Substitutions in a nanobody against an SCP2 domain-containing protein

The target is an SCP2 domain-containing protein from Acidimicrobiia, possibly a single domain of it: MTAARPPADMPVFPSDEWVDWLDAALSECRVDDSVGLVLEYHASDDDGSVFCWHVRIASGRVSAAVGRAGEAHGQPVLTLASDRDTAQAIAIEGESAQRAFAEGRLRFSGDPRLLLAARPAMEAIGAVLAGAD

The starting nanobody is: EVQLVESGGGVVQPGGSLRLSCAASGFSIRDHEMYWYRQAAGIERELIASIDINGSKSYVKSVKGRFTISRDNSENTMYLQMNSLRAEDTGLYYCATLFVNEERKEWELHWGQGTLVTVSS

A model of the two together, with the target as the first chain:
Amino acid sequence: MTAARPPADMPVFPSDEWVDWLDAALSECRVDDSVGLVLEYHASDDDGSVFCWHVRIASGRVSAAVGRAGEAHGQPVLTLASDRDTAQAIAIEGESAQRAFAEGRLRFSGDPRLLLAARPAMEAIGAVLAGAD
Amino acid sequence: EVQLVESGGGVVQPGGSLRLSCAASGFSIRDHEMYWYRQAAGIERELIASIDINGSKSYVKSVKGRFTISRDNSENTMYLQMNSLRAEDTGLYYCATLFVNEERKEWELHWGQGTLVTVSS
């Protein structure tokens, strides 16, 4: 199925509603059962506020939830921290996290090799967001 | 012993063209997102173009439509085709890629030596 184009009612990024929408859209996605990790995103604004969400890859599934992944015990976590525009470019517009890092717009915490293991899940997310670029 | 060696720089008139090469050794570029940066006098290096492992390309506004990044995985070489060159394109051009520093568990940029492009009449 390639009908994963976001509908006209995709919530505004970043928001709790956007994360919940993404999670629902990922409910039918399947990835390799052997991958277990969390990608945690921090999107900061000029006023110092930070919007957090995370993507969990486990048991062949991909899910998304608002907030930090501190409660995701036992799985390695990679944190991606950036300003809001960068987070939107990566999450919605398909910009490479590596390019954002190379340009000094993104910081990692944790083992960045987890991003390579997460590639099939990130491709699945990209398919959900097709046309949002 | 990872190395990146740029070549192809030179002196060219405004409106002219140059093709830069970045020959890589010690690793395979097929597994790396590759970058071109440039540095004009008195300015920090700026990323101007990138190409990912799937061949998707990205450019800053000042070069979009005039420069084309490409790669030849079989020759382990990346290229930058520069057309419609302007005086403000003068500078030192570097290729770069990311490696993981195993001790710090961080991405680190690895740079070539740079190749000089001078656009003047």

The site is mostly helical. It includes the target's Gln98, Arg99, Phe101, Ala102 and Glu103, a second stretch from Pro112 to Glu123, Phe108 on a strand and Ser96 in a loop. All structures here, and all verdicts on binding, are computed rather than measured. Each round starts from the baseline, the best design so far, and is compared with it.

Round 1 makes S58H in CDR2, where serine rests against the target's Arg99. The variant ranks better and becomes the baseline. His58 keeps that contact and adds a hydrogen bond to Arg99, probably helped by its longer reach.

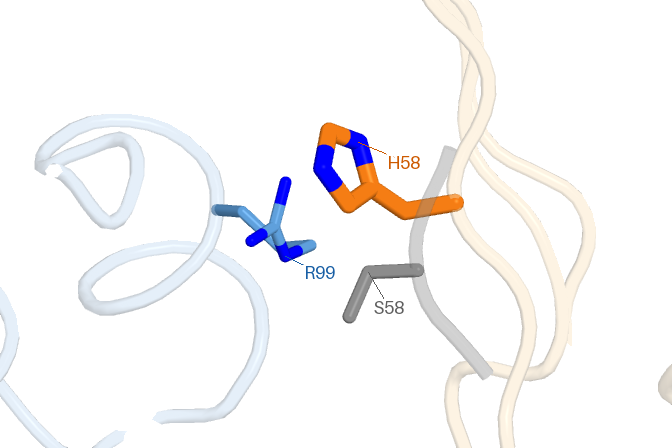
S58H beside the target's Arg99, with the old side chain gray, the new one orange and target residues blue. Throughout, dashed lines are the polar contacts of just the one model drawn; the discussion ignores those that don't recur across predictions.

Round 2 tries W107V in CDR3. The tryptophan lies against the target's Gln98, Phe101, Phe108, Pro112 and Leu115. The variant ranks far worse and is dropped. It cannot be placed reliably on the target, but valine is plausibly too small to cover this largely hydrophobic patch.

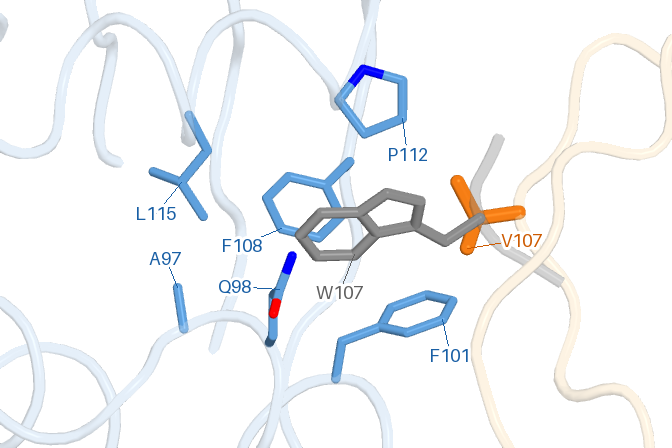
W107V laid onto the baseline pose, near the target's Phe101, Phe108, Pro112 and Leu115.

Round 3 combines E33D/I53Y. Glu33 in CDR1 hydrogen-bonds to the target's Ser96, while Ile53 in CDR2 grazes its Arg119. The modelled interaction gets weaker, so the baseline stays. Asp33 trades the Ser96 bond for a salt bridge with Arg119, and Tyr53 leans on that arginine and hydrogen-bonds to the target's Glu123. The lost bond may outweigh these gains, though either substitution could be responsible.

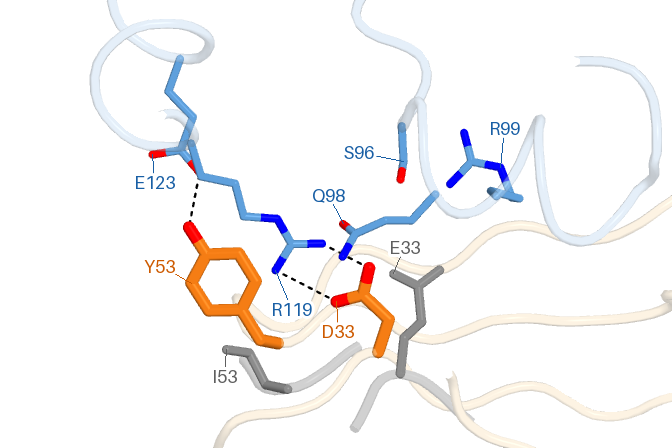
E33D/I53Y with the target's Ser96, Arg119 and Glu123.

In round 4, Y35W replaces a CDR1 tyrosine that sits against the target's Arg99 and Ala102. It is predicted to be strongly deleterious and is not kept. No dependable binding arrangement emerges, perhaps because the larger indole does not fit so close to the helix.

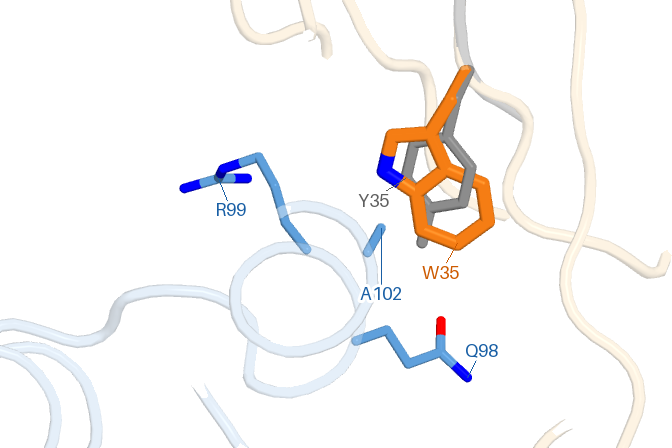
Y35W laid onto the baseline pose, beside the target's Gln98, Arg99 and Ala102.

Round 5, E33L/W107I, changes both the glutamate bonded to the target's Ser96 and the tryptophan on its hydrophobic patch. The pair ranks far worse and is discarded. Its placement is uncertain. A leucine side chain cannot hydrogen-bond and isoleucine lacks a broad ring, so either or both may contribute.

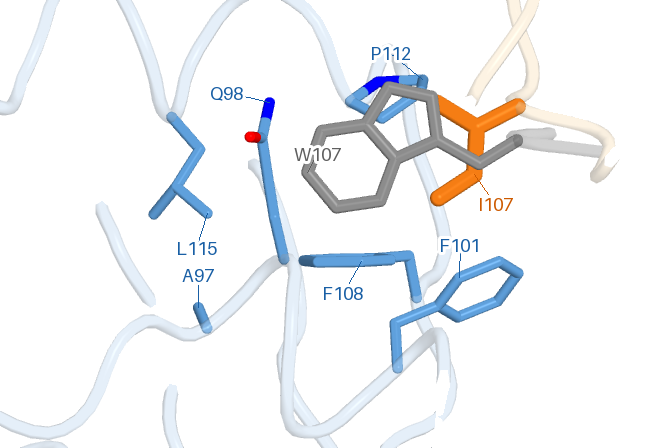
W107I laid onto the baseline pose, facing the target's Phe101, Phe108 and Pro112.

Round 6 makes W107Q, at the tryptophan that meets the target's Phe101 and Phe108. The modelled interaction gets much weaker, and Trp107 stays. The variant has no trustworthy pose, but a flexible, polar amide seems a poor match for these nonpolar rings.

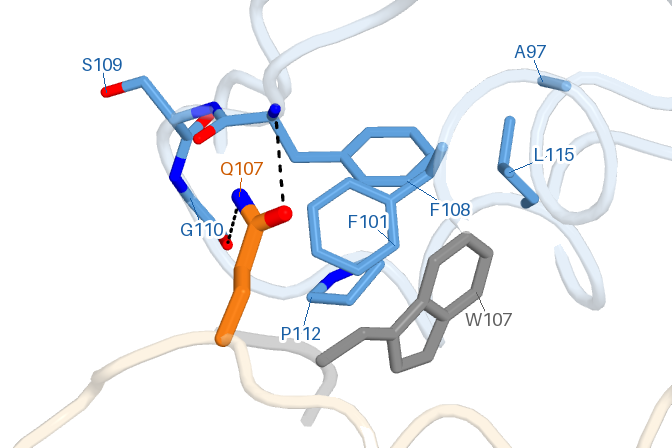
W107Q among the target's Phe101, Phe108, Pro112 and Leu115.

Round 7 tests V100F in CDR3, where valine contacts the target's Pro112 and Arg113. It ranks far worse and is set aside. The complex cannot be modelled with confidence, which may mean there is too little room for a phenyl ring.

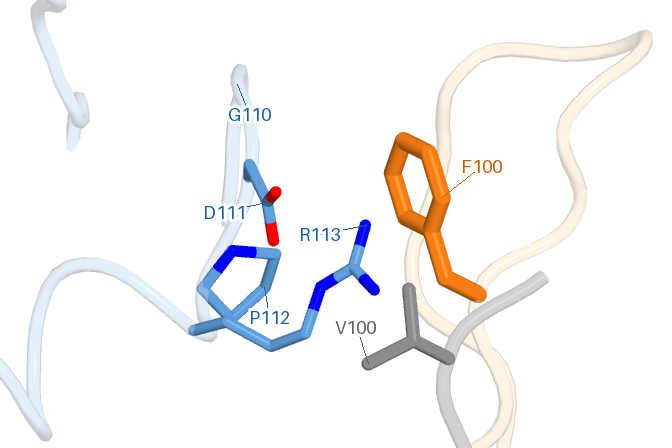
V100F beside target residues Gly110 to Arg113.

Round 8 makes E102I, at a CDR3 glutamate that forms a salt bridge with the target's Arg113. The substitution is predicted to be deleterious and is not retained. Ile102 finds no lasting partner. The binder's Lys105 also ceases to sit near the like-charged Arg113, but that apparently does not make up for the lost bridge.

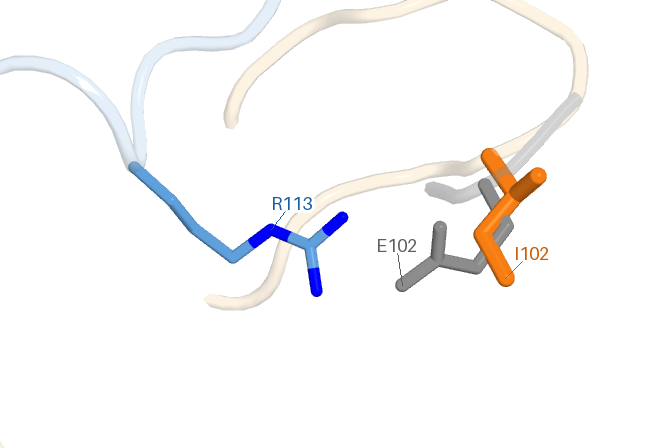
E102I with the target's Arg113.

Round 9 introduces K105L, at the CDR3 lysine that lies close to the target's Arg113. The modelled interaction gets stronger, and Leu105 joins His58 in the baseline. The leucine only brushes the target's Gly110, Asp111, Pro112 and Arg113, so relief of charge repulsion is a likely part of the gain.

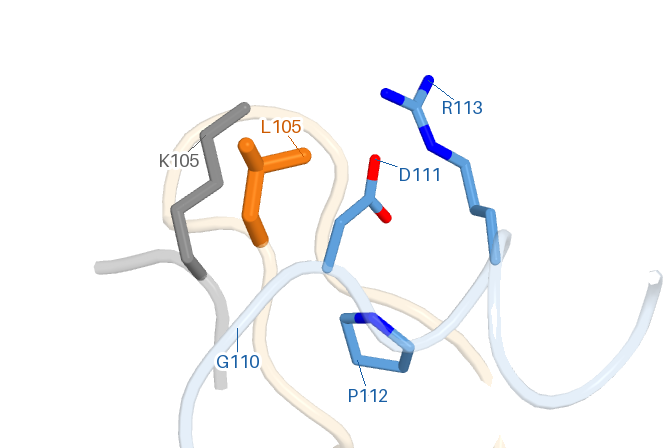
K105L alongside the target's Gly110, Asp111, Pro112 and Arg113.

Round 10 tries E33A, at the glutamate that hydrogen-bonds to the target's Ser96. The variant ranks far worse, leaving the baseline unchanged. It has no reliable pose. Alanine's methyl group cannot make the bond, and this single substitution suggests that the long polar side chain matters.

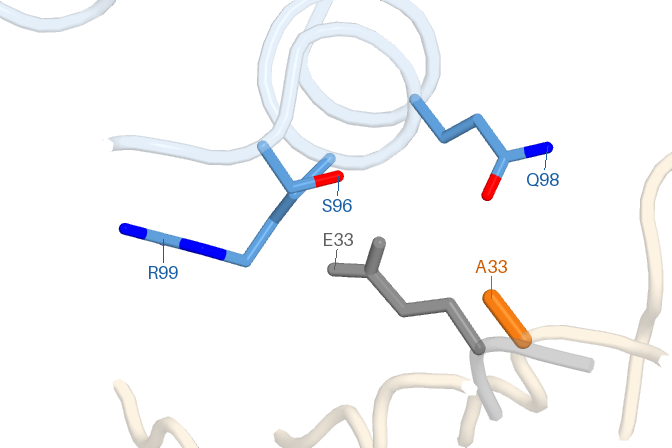
E33A near the target's Ser96, Gln98 and Arg99.

In round 11, L98N replaces a CDR3 leucine nestled against the target's Gln98 and Phe101. It is predicted to be strongly deleterious and is rejected. The asparagine still meets Phe101 but loses the target's Gln98. Placing an amide against a nonpolar ring probably also carries a cost in shedding water.

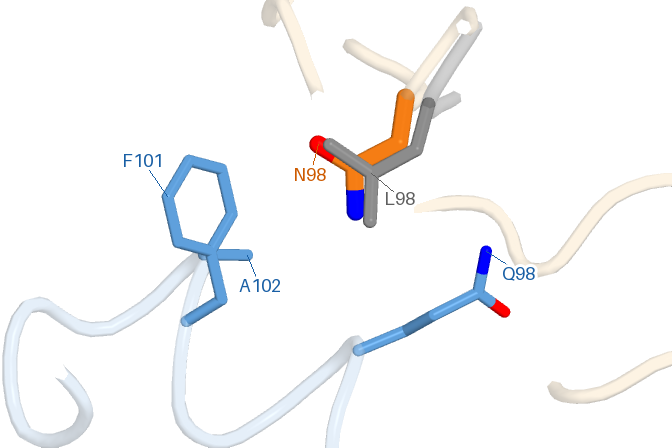
L98N with the target's Gln98, Phe101 and Ala102.

Round 12 pairs D52E/N54L in CDR2. Asp52 has no persistent target contact, and Asn54 lightly touches the target's Glu123. The pair is predicted to be about neutral and is not carried forward. Glu52 gains a salt bridge with the target's Arg99, while Leu54 holds no contact. The bridge may be worth little, or the two effects may cancel.

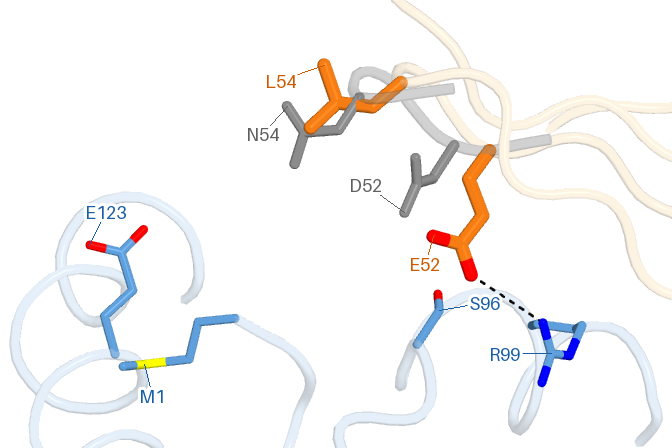
D52E/N54L with the target's Met1, Ser96, Arg99 and Glu123.

Round 13 makes L105G, at the leucine skimming target residues Gly110 to Arg113. It ranks far worse, so Leu105 remains. Gly105 forms a backbone-to-backbone hydrogen bond with Gly110, but the binder's Tyr35 loses contact with the target's Arg99. Glycine may loosen CDR3 and shift the binder, so merely lacking a positive charge here seems insufficient.

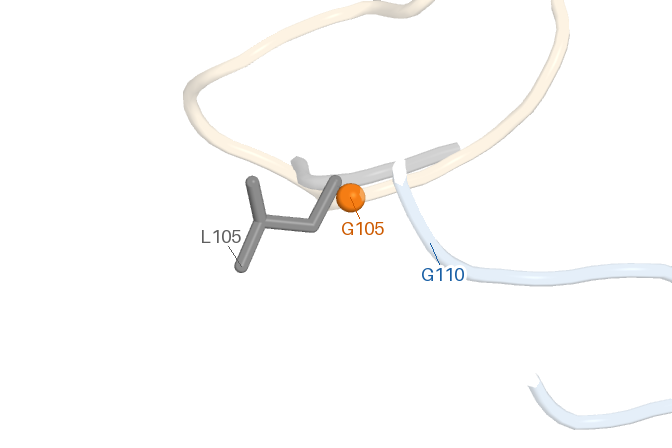
L105G near the target's Gly110, with the old binder laid onto the new pose.

Round 14 combines S56R/V100I. Ser56 in CDR2 just reaches the target's Met1, and Val100 rests on its Pro112 and Arg113. The pair is predicted to be beneficial, and both enter the baseline. Arg56 lies more fully against Met1, Ile100 keeps valine's partners, and the binder's Trp107 gains the target's Leu116 while losing Gln98. Closer packing may explain the gain, but neither substitution can be credited alone.

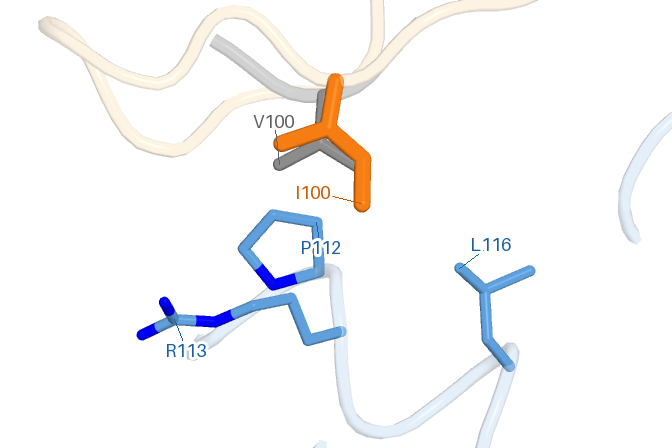
V100I beside the target's Pro112, Arg113 and Leu116.

Round 15 tests D31M/K57L, at CDR1 and CDR2 positions with no consistent target contact. The variant ranks about the same, and the baseline stands. Met31 stays out of contact and Leu57 only grazes the target's Met1, as might be expected of peripheral positions.

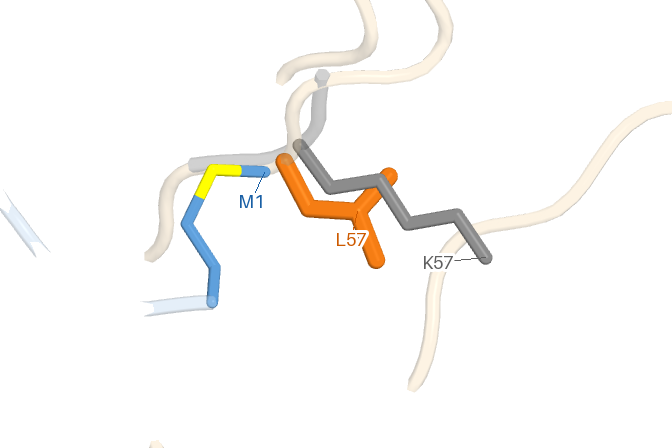
K57L with the target's Met1.

Round 16 makes W107H, where tryptophan now covers the target's Phe101, Phe108, Pro112, Leu115 and Leu116. The modelled interaction gets far weaker, and the substitution is dropped. His107 keeps the phenylalanines and the proline but misses the leucines, suggesting that a smaller, more polar ring cannot span the patch.

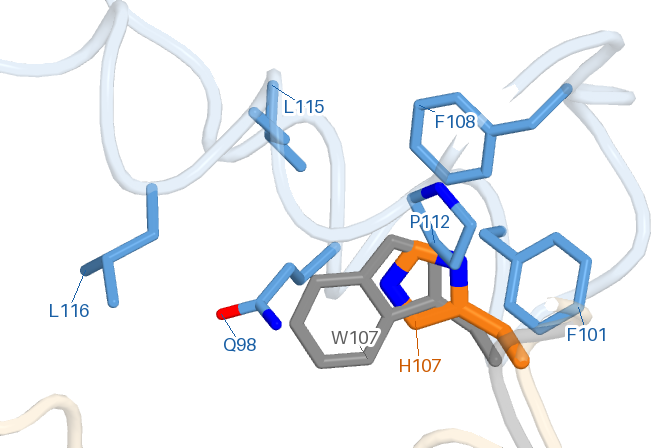
W107H among the target's Phe101, Phe108, Pro112, Leu115 and Leu116.

Round 17 tries E33R/S50R. The binder's Glu33 and Ser50 hydrogen-bond to the target's Ser96 and Arg99, respectively. The pair ranks far worse and is not adopted. With no convincing pose the cause is uncertain, though long positive side chains near Arg99 could bring both crowding and repulsion.

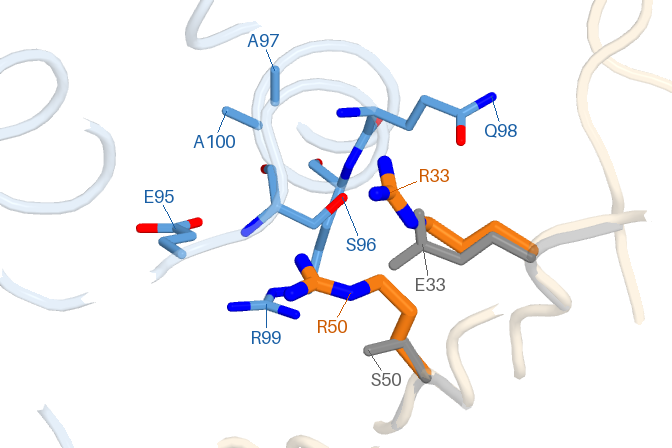
E33R/S50R laid onto the baseline pose, near the target's Ser96, Gln98 and Arg99.

Round 18 makes K57I/L98S. The binder's Lys57 has no regular partner, while its Leu98 contacts the target's Gln98 and Phe101. The variant ranks worse, and the baseline holds. Ile57 also lacks a partner, and Ser98 retains only a glancing contact with Gln98. Lost nonpolar packing is the likely cause, although the contacts do not explain why the drop is smaller than with L98N.

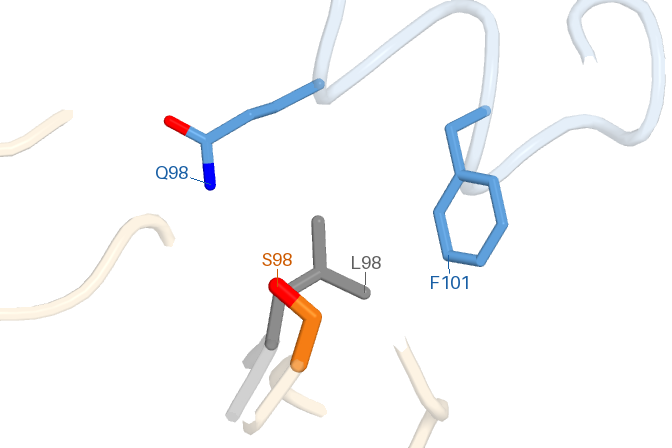
L98S with the target's Gln98 and Phe101.

The best design overall is the baseline from round 14, which carries S56R/S58H/V100I/K105L. It ranks far better than the start, and its interface is predicted with confidence. Its sequence is: EVQLVESGGGVVQPGGSLRLSCAASGFSIRDHEMYWYRQAAGIERELIASIDINGRKHYVKSVKGRFTISRDNSENTMYLQMNSLRAEDTGLYYCATLFINEERLEWELHWGQGTLVTVSS

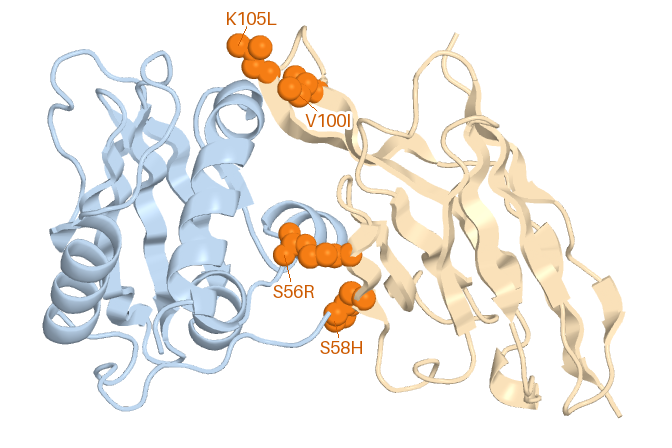
The whole final complex, with the target pale blue, the binder pale orange and side chains that differ from the start as orange spheres.

Against this target, the predictions favor a binder with a hydrophobic CDR3 face. Trp107 spans the patch around the target's Phe101 and Phe108, the binder's Leu98 adjoins it, and a branched aliphatic residue at position 100 meets the target's Pro112 and Arg113. Near that arginine, the binder does better with glutamate than isoleucine at 102, and with leucine than lysine or glycine at 105.

Around this core, the models favor Glu33 for its bond to the target's Ser96, with Tyr35, Ser50 and His58 gathered at the target's Arg99. In the final model, His58 keeps its packing there but not its hydrogen bond. Arg56, tested only together with Ile100, reaches the target's Met1. The framework's Tyr37 and Leu47 contact the helix around the target's Ala102, though neither is varied.

The predictions argue against shrinking the binder's Trp107, making its Leu98 polar, replacing Glu33, or putting tryptophan at 35 or phenylalanine at 100. They also show that a new hydrogen bond or salt bridge does not ensure a better rank, especially when an existing contact is lost along the way.